Changes to a nanobody against the addiction module toxin RelE

The target is the bacterial addiction module toxin RelE: MRPYLVRPTAAVDIARAYAWYERQRDGLGEEFLVENRAAMQAVVEAPTAYAVLHRQTRRALVRRFPYGLFFRLMDDVVVFVACFHTRRRPESWKRRG

Starting nanobody, numbered sequentially along its chain: QVQLVESGGGLVQAGGTLKLSCAASGSISSMDYLAWYRQAPGKQRELVASIIIADVTYYADSVKGRFTISKDNAENTLYLRMNSLKPEDTAVYYCKAFVLRGGRVYGYWGQGTQVTVSS

In silico complex, binder last:
């Protein structure tokens, strides 16, 4: 299995989204985590299936939820750098590094 | 099949401390989500604390700074340490876990343990 890392800032992004959805409806944050986890697993299995958007950063969309999971492939290690709402400006994820 | 069994509940005075345990019959290191929920009489069940992706912890606002969620992978046990307990913390506390496997979600709930905080 290909190794992967979740940067602390990306983990905070995911936790923030989780908390927001849980406040909207009990269990909705859980549903978000399920789809986010599935997206992460798909990326780890085939990271080059996702196009490079800027420099070496690629994006996988989270099913059912308007979030993008941003990552880089570095020496066969997948590094997740951000998890942002798709309406967030590109500057936000471009600063992640 | 994974079974979750809570223990450590009981009667405690306000300001007191309790530590809840949730023993799993299988490996918790493979779980994608581990959490404590609670349900007070006449109220909806609510999330208390969770361990999510990359072992990031989340706490409901009502328990932040007072409760600590943790796990021990070798003992297959999830914990909730509850400090500075208040009567409002009185509830049945439930352990929950799920794993994503083959595109499906396999979720598990414990039976609950009663926590009663007297004034």
């Amino acid at each position: 299995m290909r190794p992967y890392l979740v940067r602390p800032t990306a983990a905070v992004d995911i936790a923030r989204a989780y908390a927001w959805y849980e406040r909207q409806r009990d269990g909705l944050g859980e549903e978000f985590l399920v789809e986010n986890r599935a997206a992460m697993q798909a990326v780890v299995e085939a990271p080059t299936a996702y196009a490079v958007l800027h420099r070496q950063t690629r994006r996988a969309l989270v099913r059912r939820f308007p979030y993008g999971l941003f990552f880089r492939l570095m020496d066969d290690v997948v590094v997740f750098v951000a998890c942002f709402h798709t309406r967030r400006r590109p500057e936000s994820w471009k600063r992640r590094g | 099949q994974v079974q979750l069994v809570e223990s450590g509940g009981g009667l405690v005075q306000a300001g007191g401390t309790l530590k809840l345990s949730c023993a799993a019959s299988g490996s918790i290191s493979s779980m994608d989500y581990l959490a404590w929920y609670r349900q007070a009489p006449g109220k909806q069940r609510e999330l208390v604390a969770s361990i999510i992706i990359a072992d990031v912890t989340y706490y409901a606002d009502s328990v932040k700074g007072r409760f600590t969620i943790s796990k021990d992978n070798a003992e297959n046990t999830l914990y909730l340490r509850m400090n500075s307990l208040k009567p409002e913390d009185t509830a049945v506390y439930y352990c929950k876990a799920f794993v994503l496997r083959g595109g499906r979600v396999y979720g598990y709930w414990g039976q609950g343990t009663q926590v009663t905080v007297s004034s």

Every structure here is a prediction, and every binding outcome is inferred from those structures rather than measured.

1. Y58M changes a binder CDR2 tyrosine that packs on target Y18 and A19. With this change, the reference (the best design so far, here the starting one) is predicted to remain the better binder. The variant has no reliable pose, so it is unclear whether the lost ring, the lost hydroxyl or methionine's flexibility is responsible.

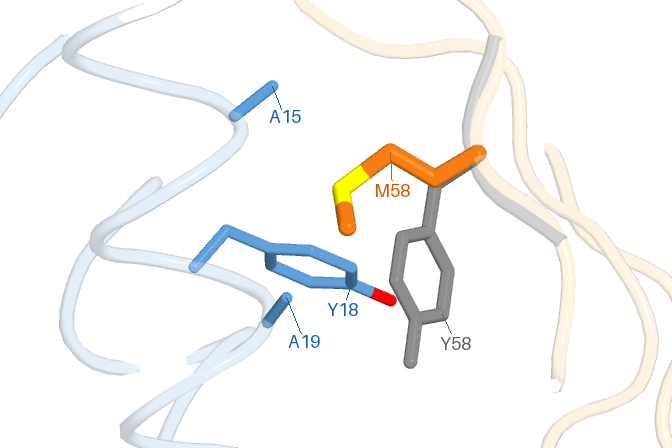
Y58M overlaid on the earlier pose near target A15, Y18 and A19, with the old side chain gray, the new one orange and target residues blue. The close-ups each come from a single predicted structure, whose polar contacts are dashed; the text counts only contacts that most of the models share.

2. I53V shortens a CDR2 residue that rests against target V6, I14 and M40. The computed binding call is weaker than the reference. The variant cannot be placed with confidence, but valine, one carbon shorter, probably fills this hydrophobic patch less well.

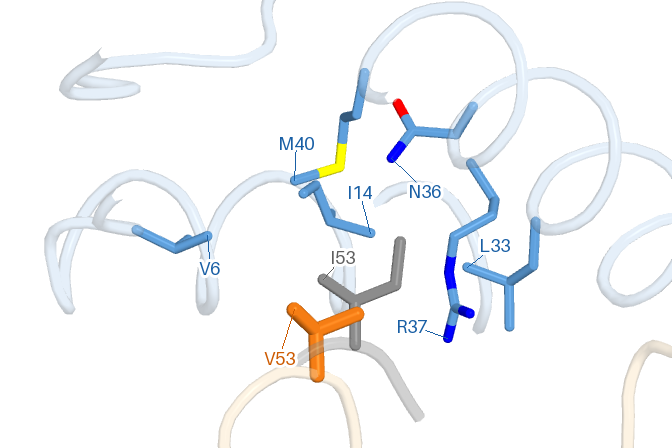
I53V with target V6, I14 and M40.

3. V105S puts a small polar side chain in CDR3, where valine touches target V34. The variant shows reduced predicted binding and is dropped. Its position on the target is uncertain. The nonpolar contact with target V34 may matter in the starting design.

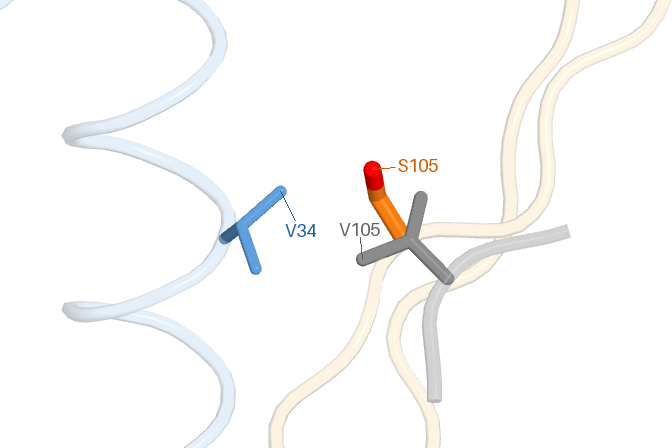
V105S overlaid on the earlier pose beside target V34.

4. Y33A and A54G trim two binder side chains. Y33 in CDR1 hydrogen-bonds to target Y18 and packs on it and on target L33, while A54 in CDR2 touches target V6. The predicted effect is reduced engagement relative to the reference. No dependable pose emerges. Lost packing or a looser backbone at the glycine could contribute, but the pair does not separate them.

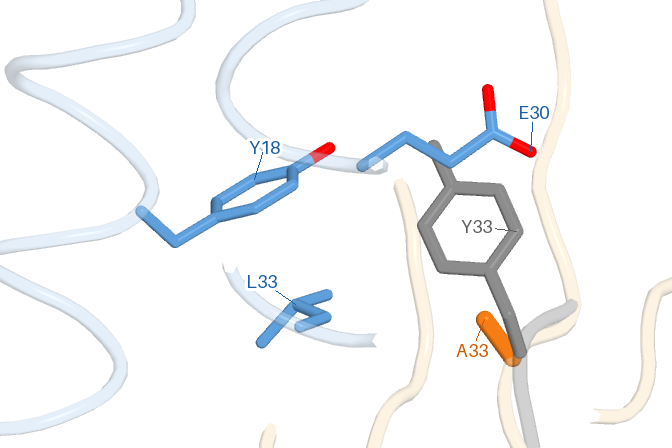
Y33A overlaid on the earlier pose with target Y18, E30 and L33.

5. V56A shrinks a CDR2 residue lying on target A11, and L100I reshapes a CDR3 residue lying on target R37 and A38. The modelling suggests that they make the binder more potent, and the variant becomes the reference. Binder A56 still touches target A11. Binder I100 packs on target L33 and V34, with a backbone hydrogen bond to target R37. Nearby, binder V105 shifts from target V34 to E30, binder D32 stops packing on target R37, and binder Y33 leaves target L33. Isoleucine may fit this nonpolar helix surface better, though neither change is tested alone.

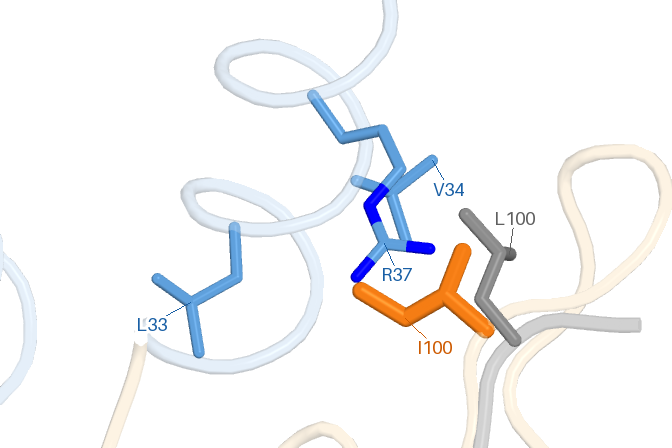
L100I with target L33, V34 and R37, the old binder overlaid on the new pose.

6. Y33W enlarges the binder ring that packs on and hydrogen-bonds to target Y18. I100Y puts a ring where isoleucine meets target L33, V34 and R37. With both in place, the reference is predicted to be the better binder by a wide margin. The variant has no trustworthy pose, and either larger side chain could be crowding the interface.

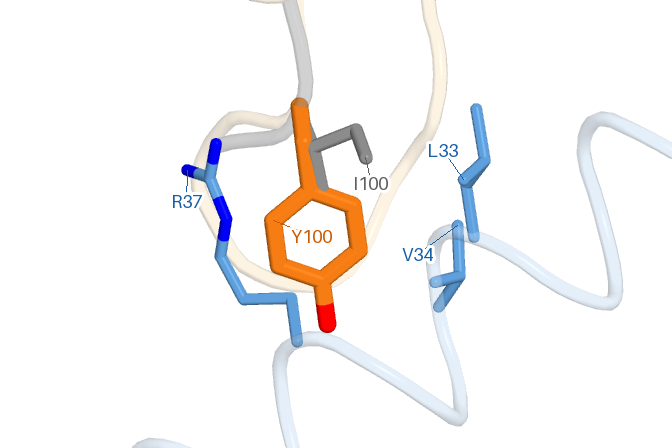
I100Y overlaid on the earlier pose with target L33, V34 and R37.

7. Y58S removes the CDR2 ring, which in this reference lies on target R16 and A19. The computed binding call is about unchanged, and the reference stays. Binder S58 touches target A15 instead, so the ring appears dispensable in this design. Serine keeps a hydroxyl that methionine lacks, but the contacts do not show why it fares differently from variant 1.

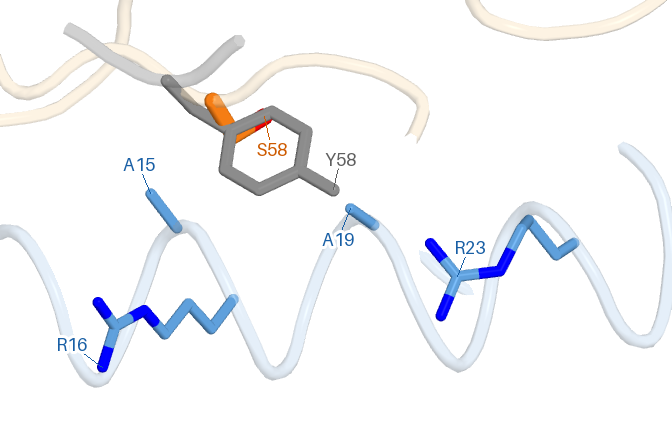
Y58S with target A15, R16, A19 and R23.

8. Y33A, this time alone, removes the binder tyrosine that packs on and hydrogen-bonds to target Y18. The variant shows improved predicted binding and becomes the reference. Binder A33 makes no steady contact with the target, so its own contacts do not explain the gain. A smaller residue may leave more room for the ring of target Y18. The loss in variant 4 could therefore stem from A54G or from the earlier background.

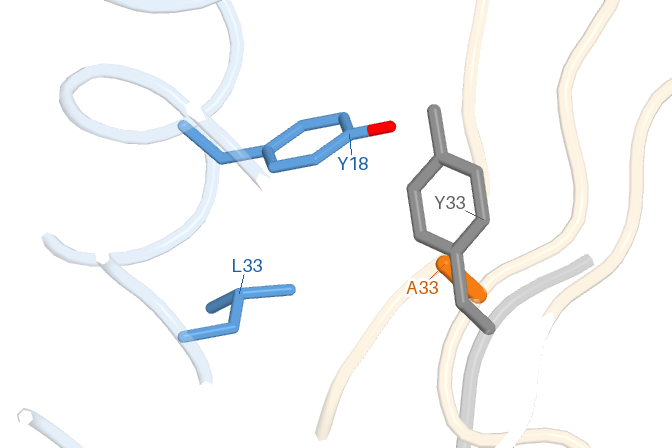
Y33A with target Y18 and L33.

9. I52E and A56L both fall in CDR2, where I52 packs on target I14 and A15, and A56 on target A11 and V12. Their predicted effect is much poorer engagement than the reference. No reliable pose is found. Burying a charge against a nonpolar helix face is probably costly, and leucine may be too large for the space at binder position 56.

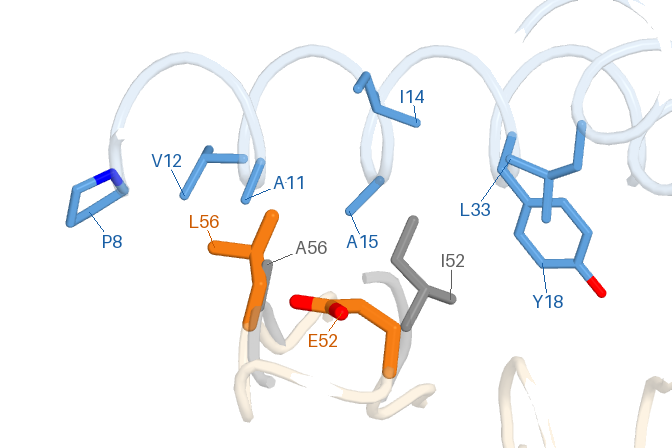
I52E and A56L overlaid on the earlier pose with target A11, V12, I14 and A15.

10. I100V shortens the CDR3 residue on target L33 and V34, and G103V adds a side chain where the same loop only grazes target V34. The modelling suggests a far less potent binder than the reference. The variant's placement is uncertain. Valine may give up packing at position 100, or strain a loop conformation that needs glycine at 103.

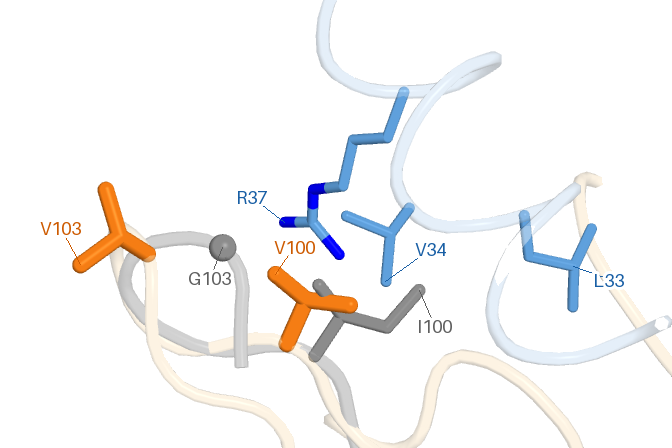
I100V and G103V with target L33, V34 and R37.

11. I53W enlarges the CDR2 residue on target V6 and I14. F98Y adds a hydroxyl to the CDR3 ring that sits against target Y18, E30 and L33. If both are made, the reference is expected to bind far better. The variant does not settle into a credible pose. Tryptophan may overfill the hydrophobic patch, and the new hydroxyl could be buried without a partner.

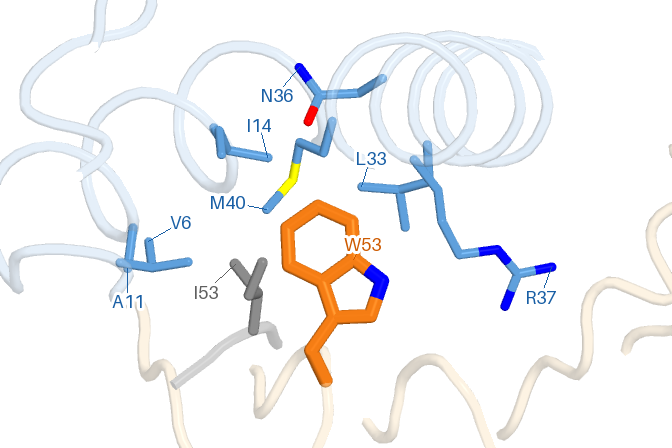
I53W with target V6, A11, I14 and M40.

12. I52Y and I100K replace two binder isoleucines, the first on target I14 and A15 and the second on target L33 and V34. The computed binding call is much weaker than the reference, with no dependable pose. Tyrosine may be too bulky so close to the helix, while lysine would bring a positive charge to a nonpolar surface next to target R37.

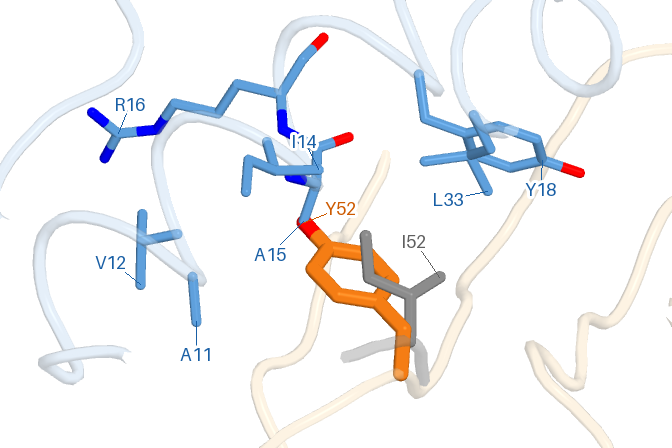
I52Y overlaid on the earlier pose with target I14, A15, Y18 and L33.

13. I53V shortens the CDR2 contact with target V6 and I14, and A56F puts a ring where alanine meets target A11 and V12. The variant shows sharply reduced predicted binding and cannot be placed reliably. I53V is already unfavorable alone in variant 2, and phenylalanine may add crowding, as leucine may in variant 9.

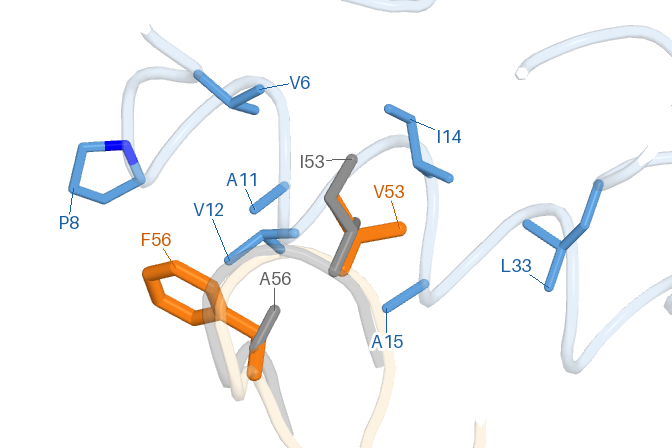
I53V and A56F with target V6, A11, V12 and I14.

14. D32Y replaces the CDR1 aspartate that forms a salt bridge with target R37, and V105Y enlarges the CDR3 residue on target E30. The predicted effect is a large drop in engagement relative to the reference. Binder Y32 packs on target L33 and R37, and binder Y105 and F98 both touch target V34. Three other contacts disappear: binder I53 with target V6, binder A56 with target V12, and binder F98 with target Y18. The new packing probably fails to make up for these and the lost charge pair.

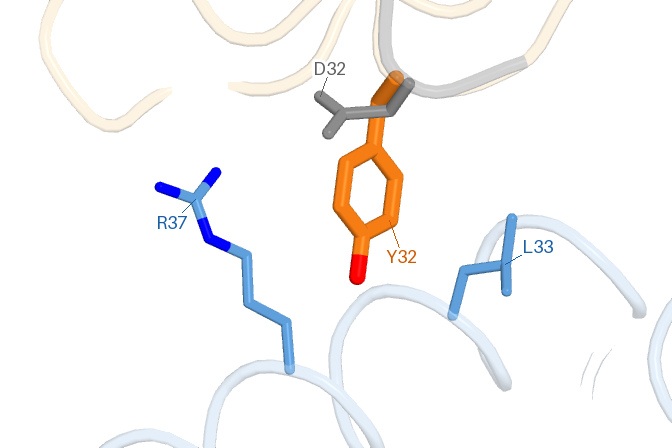
D32Y with target L33 and R37.

15. I52V trims the CDR2 residue on target I14 and A15, and V105S replaces the CDR3 valine on target E30. The modelling suggests that they make the binder more potent, and the variant becomes the reference. Binder V52 packs on target A15 and Y18, while binder S105 only brushes target V34. Binder A33 now reaches target Y18, and binder K96 packs on target E30. Target Y18 loses its hydrogen bond with binder Y37 and its contact with binder F98, and binder I53 leaves target V6. The smaller side chains may let the binder reseat around target Y18. V105S alone is unfavorable in variant 3, so either I52V outweighs it or its effect depends on the surrounding design.

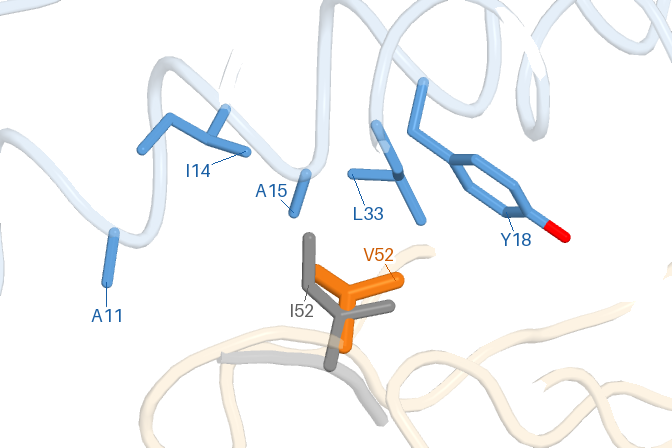
I52V with target I14, A15 and Y18.

16. A33T enlarges the CDR1 residue touching target Y18. Y58F removes the hydroxyl from a CDR2 tyrosine that now packs on target A19 and hydrogen-bonds to target R23. With these changes, the reference is predicted to remain the better binder. Both new residues keep their packing partners, and binder V52 gains target L33, but the bond to target R23 is gone and binder K96 no longer packs on target E30. The missing hydrogen bond or the extra bulk beside target Y18 could explain the loss.

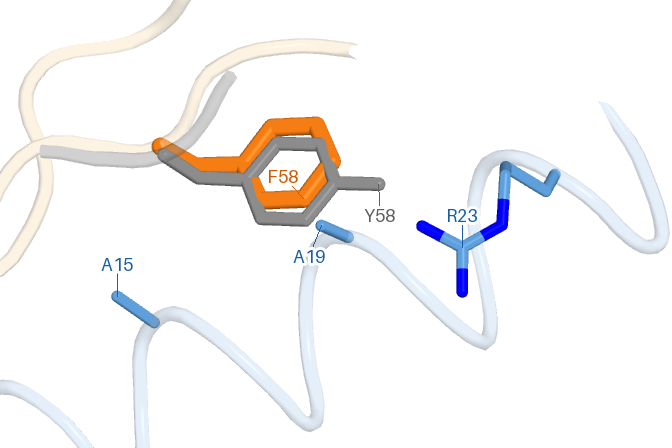
Y58F with target A15, A19 and R23.

17. D32Y replaces the binder's salt-bridge partner for target R37, and I100L restores the original leucine where isoleucine contacts target L33, V34 and R37. The computed binding call is far weaker than the reference. Binder Y32 packs on target L33 and R37, binder L100 keeps only target R37, and binder F98 picks up target V34. Both the lost salt bridge and the reduced packing at position 100 are plausible causes.

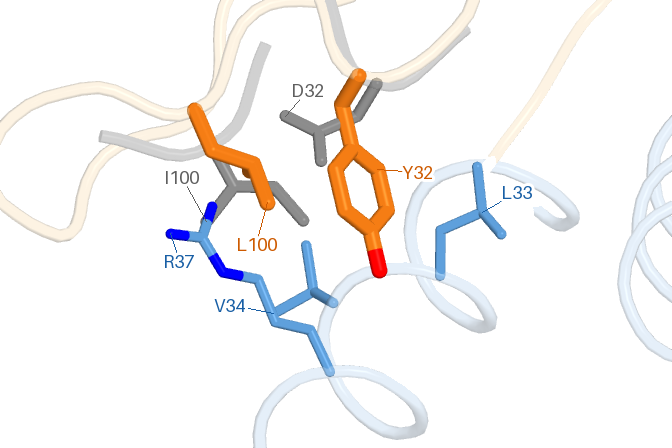
I100L and D32Y with target L33, V34 and R37.

The best design overall is variant 15, which carries Y33A, I52V, V56A, L100I and V105S. It has a confidently modelled interface and is predicted to bind far better than the starting nanobody.

Final sequence: QVQLVESGGGLVQAGGTLKLSCAASGSISSMDALAWYRQAPGKQRELVASIVIADATYYADSVKGRFTISKDNAENTLYLRMNSLKPEDTAVYYCKAFVIRGGRSYGYWGQGTQVTVSS

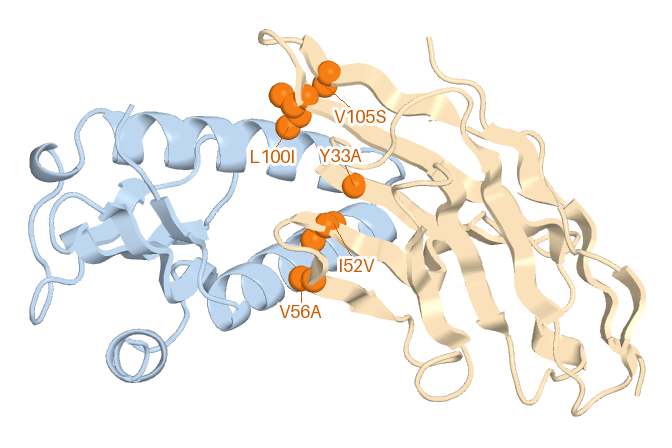
The final complex, with the target pale blue, the binder pale orange and the side chains that differ from the start as orange spheres.

Against this largely helical face of RelE, the predictions favor a core of closely fitting nonpolar side chains. In CDR2, that means binder V52 on target A15 and Y18, binder I53 on target A11, I14 and M40, and a small A56 on target A11 and V12. In CDR3, binder F98 covers target E30 and L33, and binder I100 covers target L33, V34 and R37. Target Y18 appears to suit small neighbors, with binder A33 and S50 beside it, and binder L47 adds packing on target A19.

Around this core, the favored design has salt bridges from binder D32, K96 and R45 to target R37, E30 and D26, respectively. Binder Y37 and Y58 hydrogen-bond to target E22 and R23, although an earlier design tolerates serine at 58. The predictions argue against shortening I53, giving up D32, placing charges at 52 or 100, and adding bulk at 33, 52, 53, 56 or 100. Apart from I53V, these warnings come from paired changes, so each is tentative for any single position.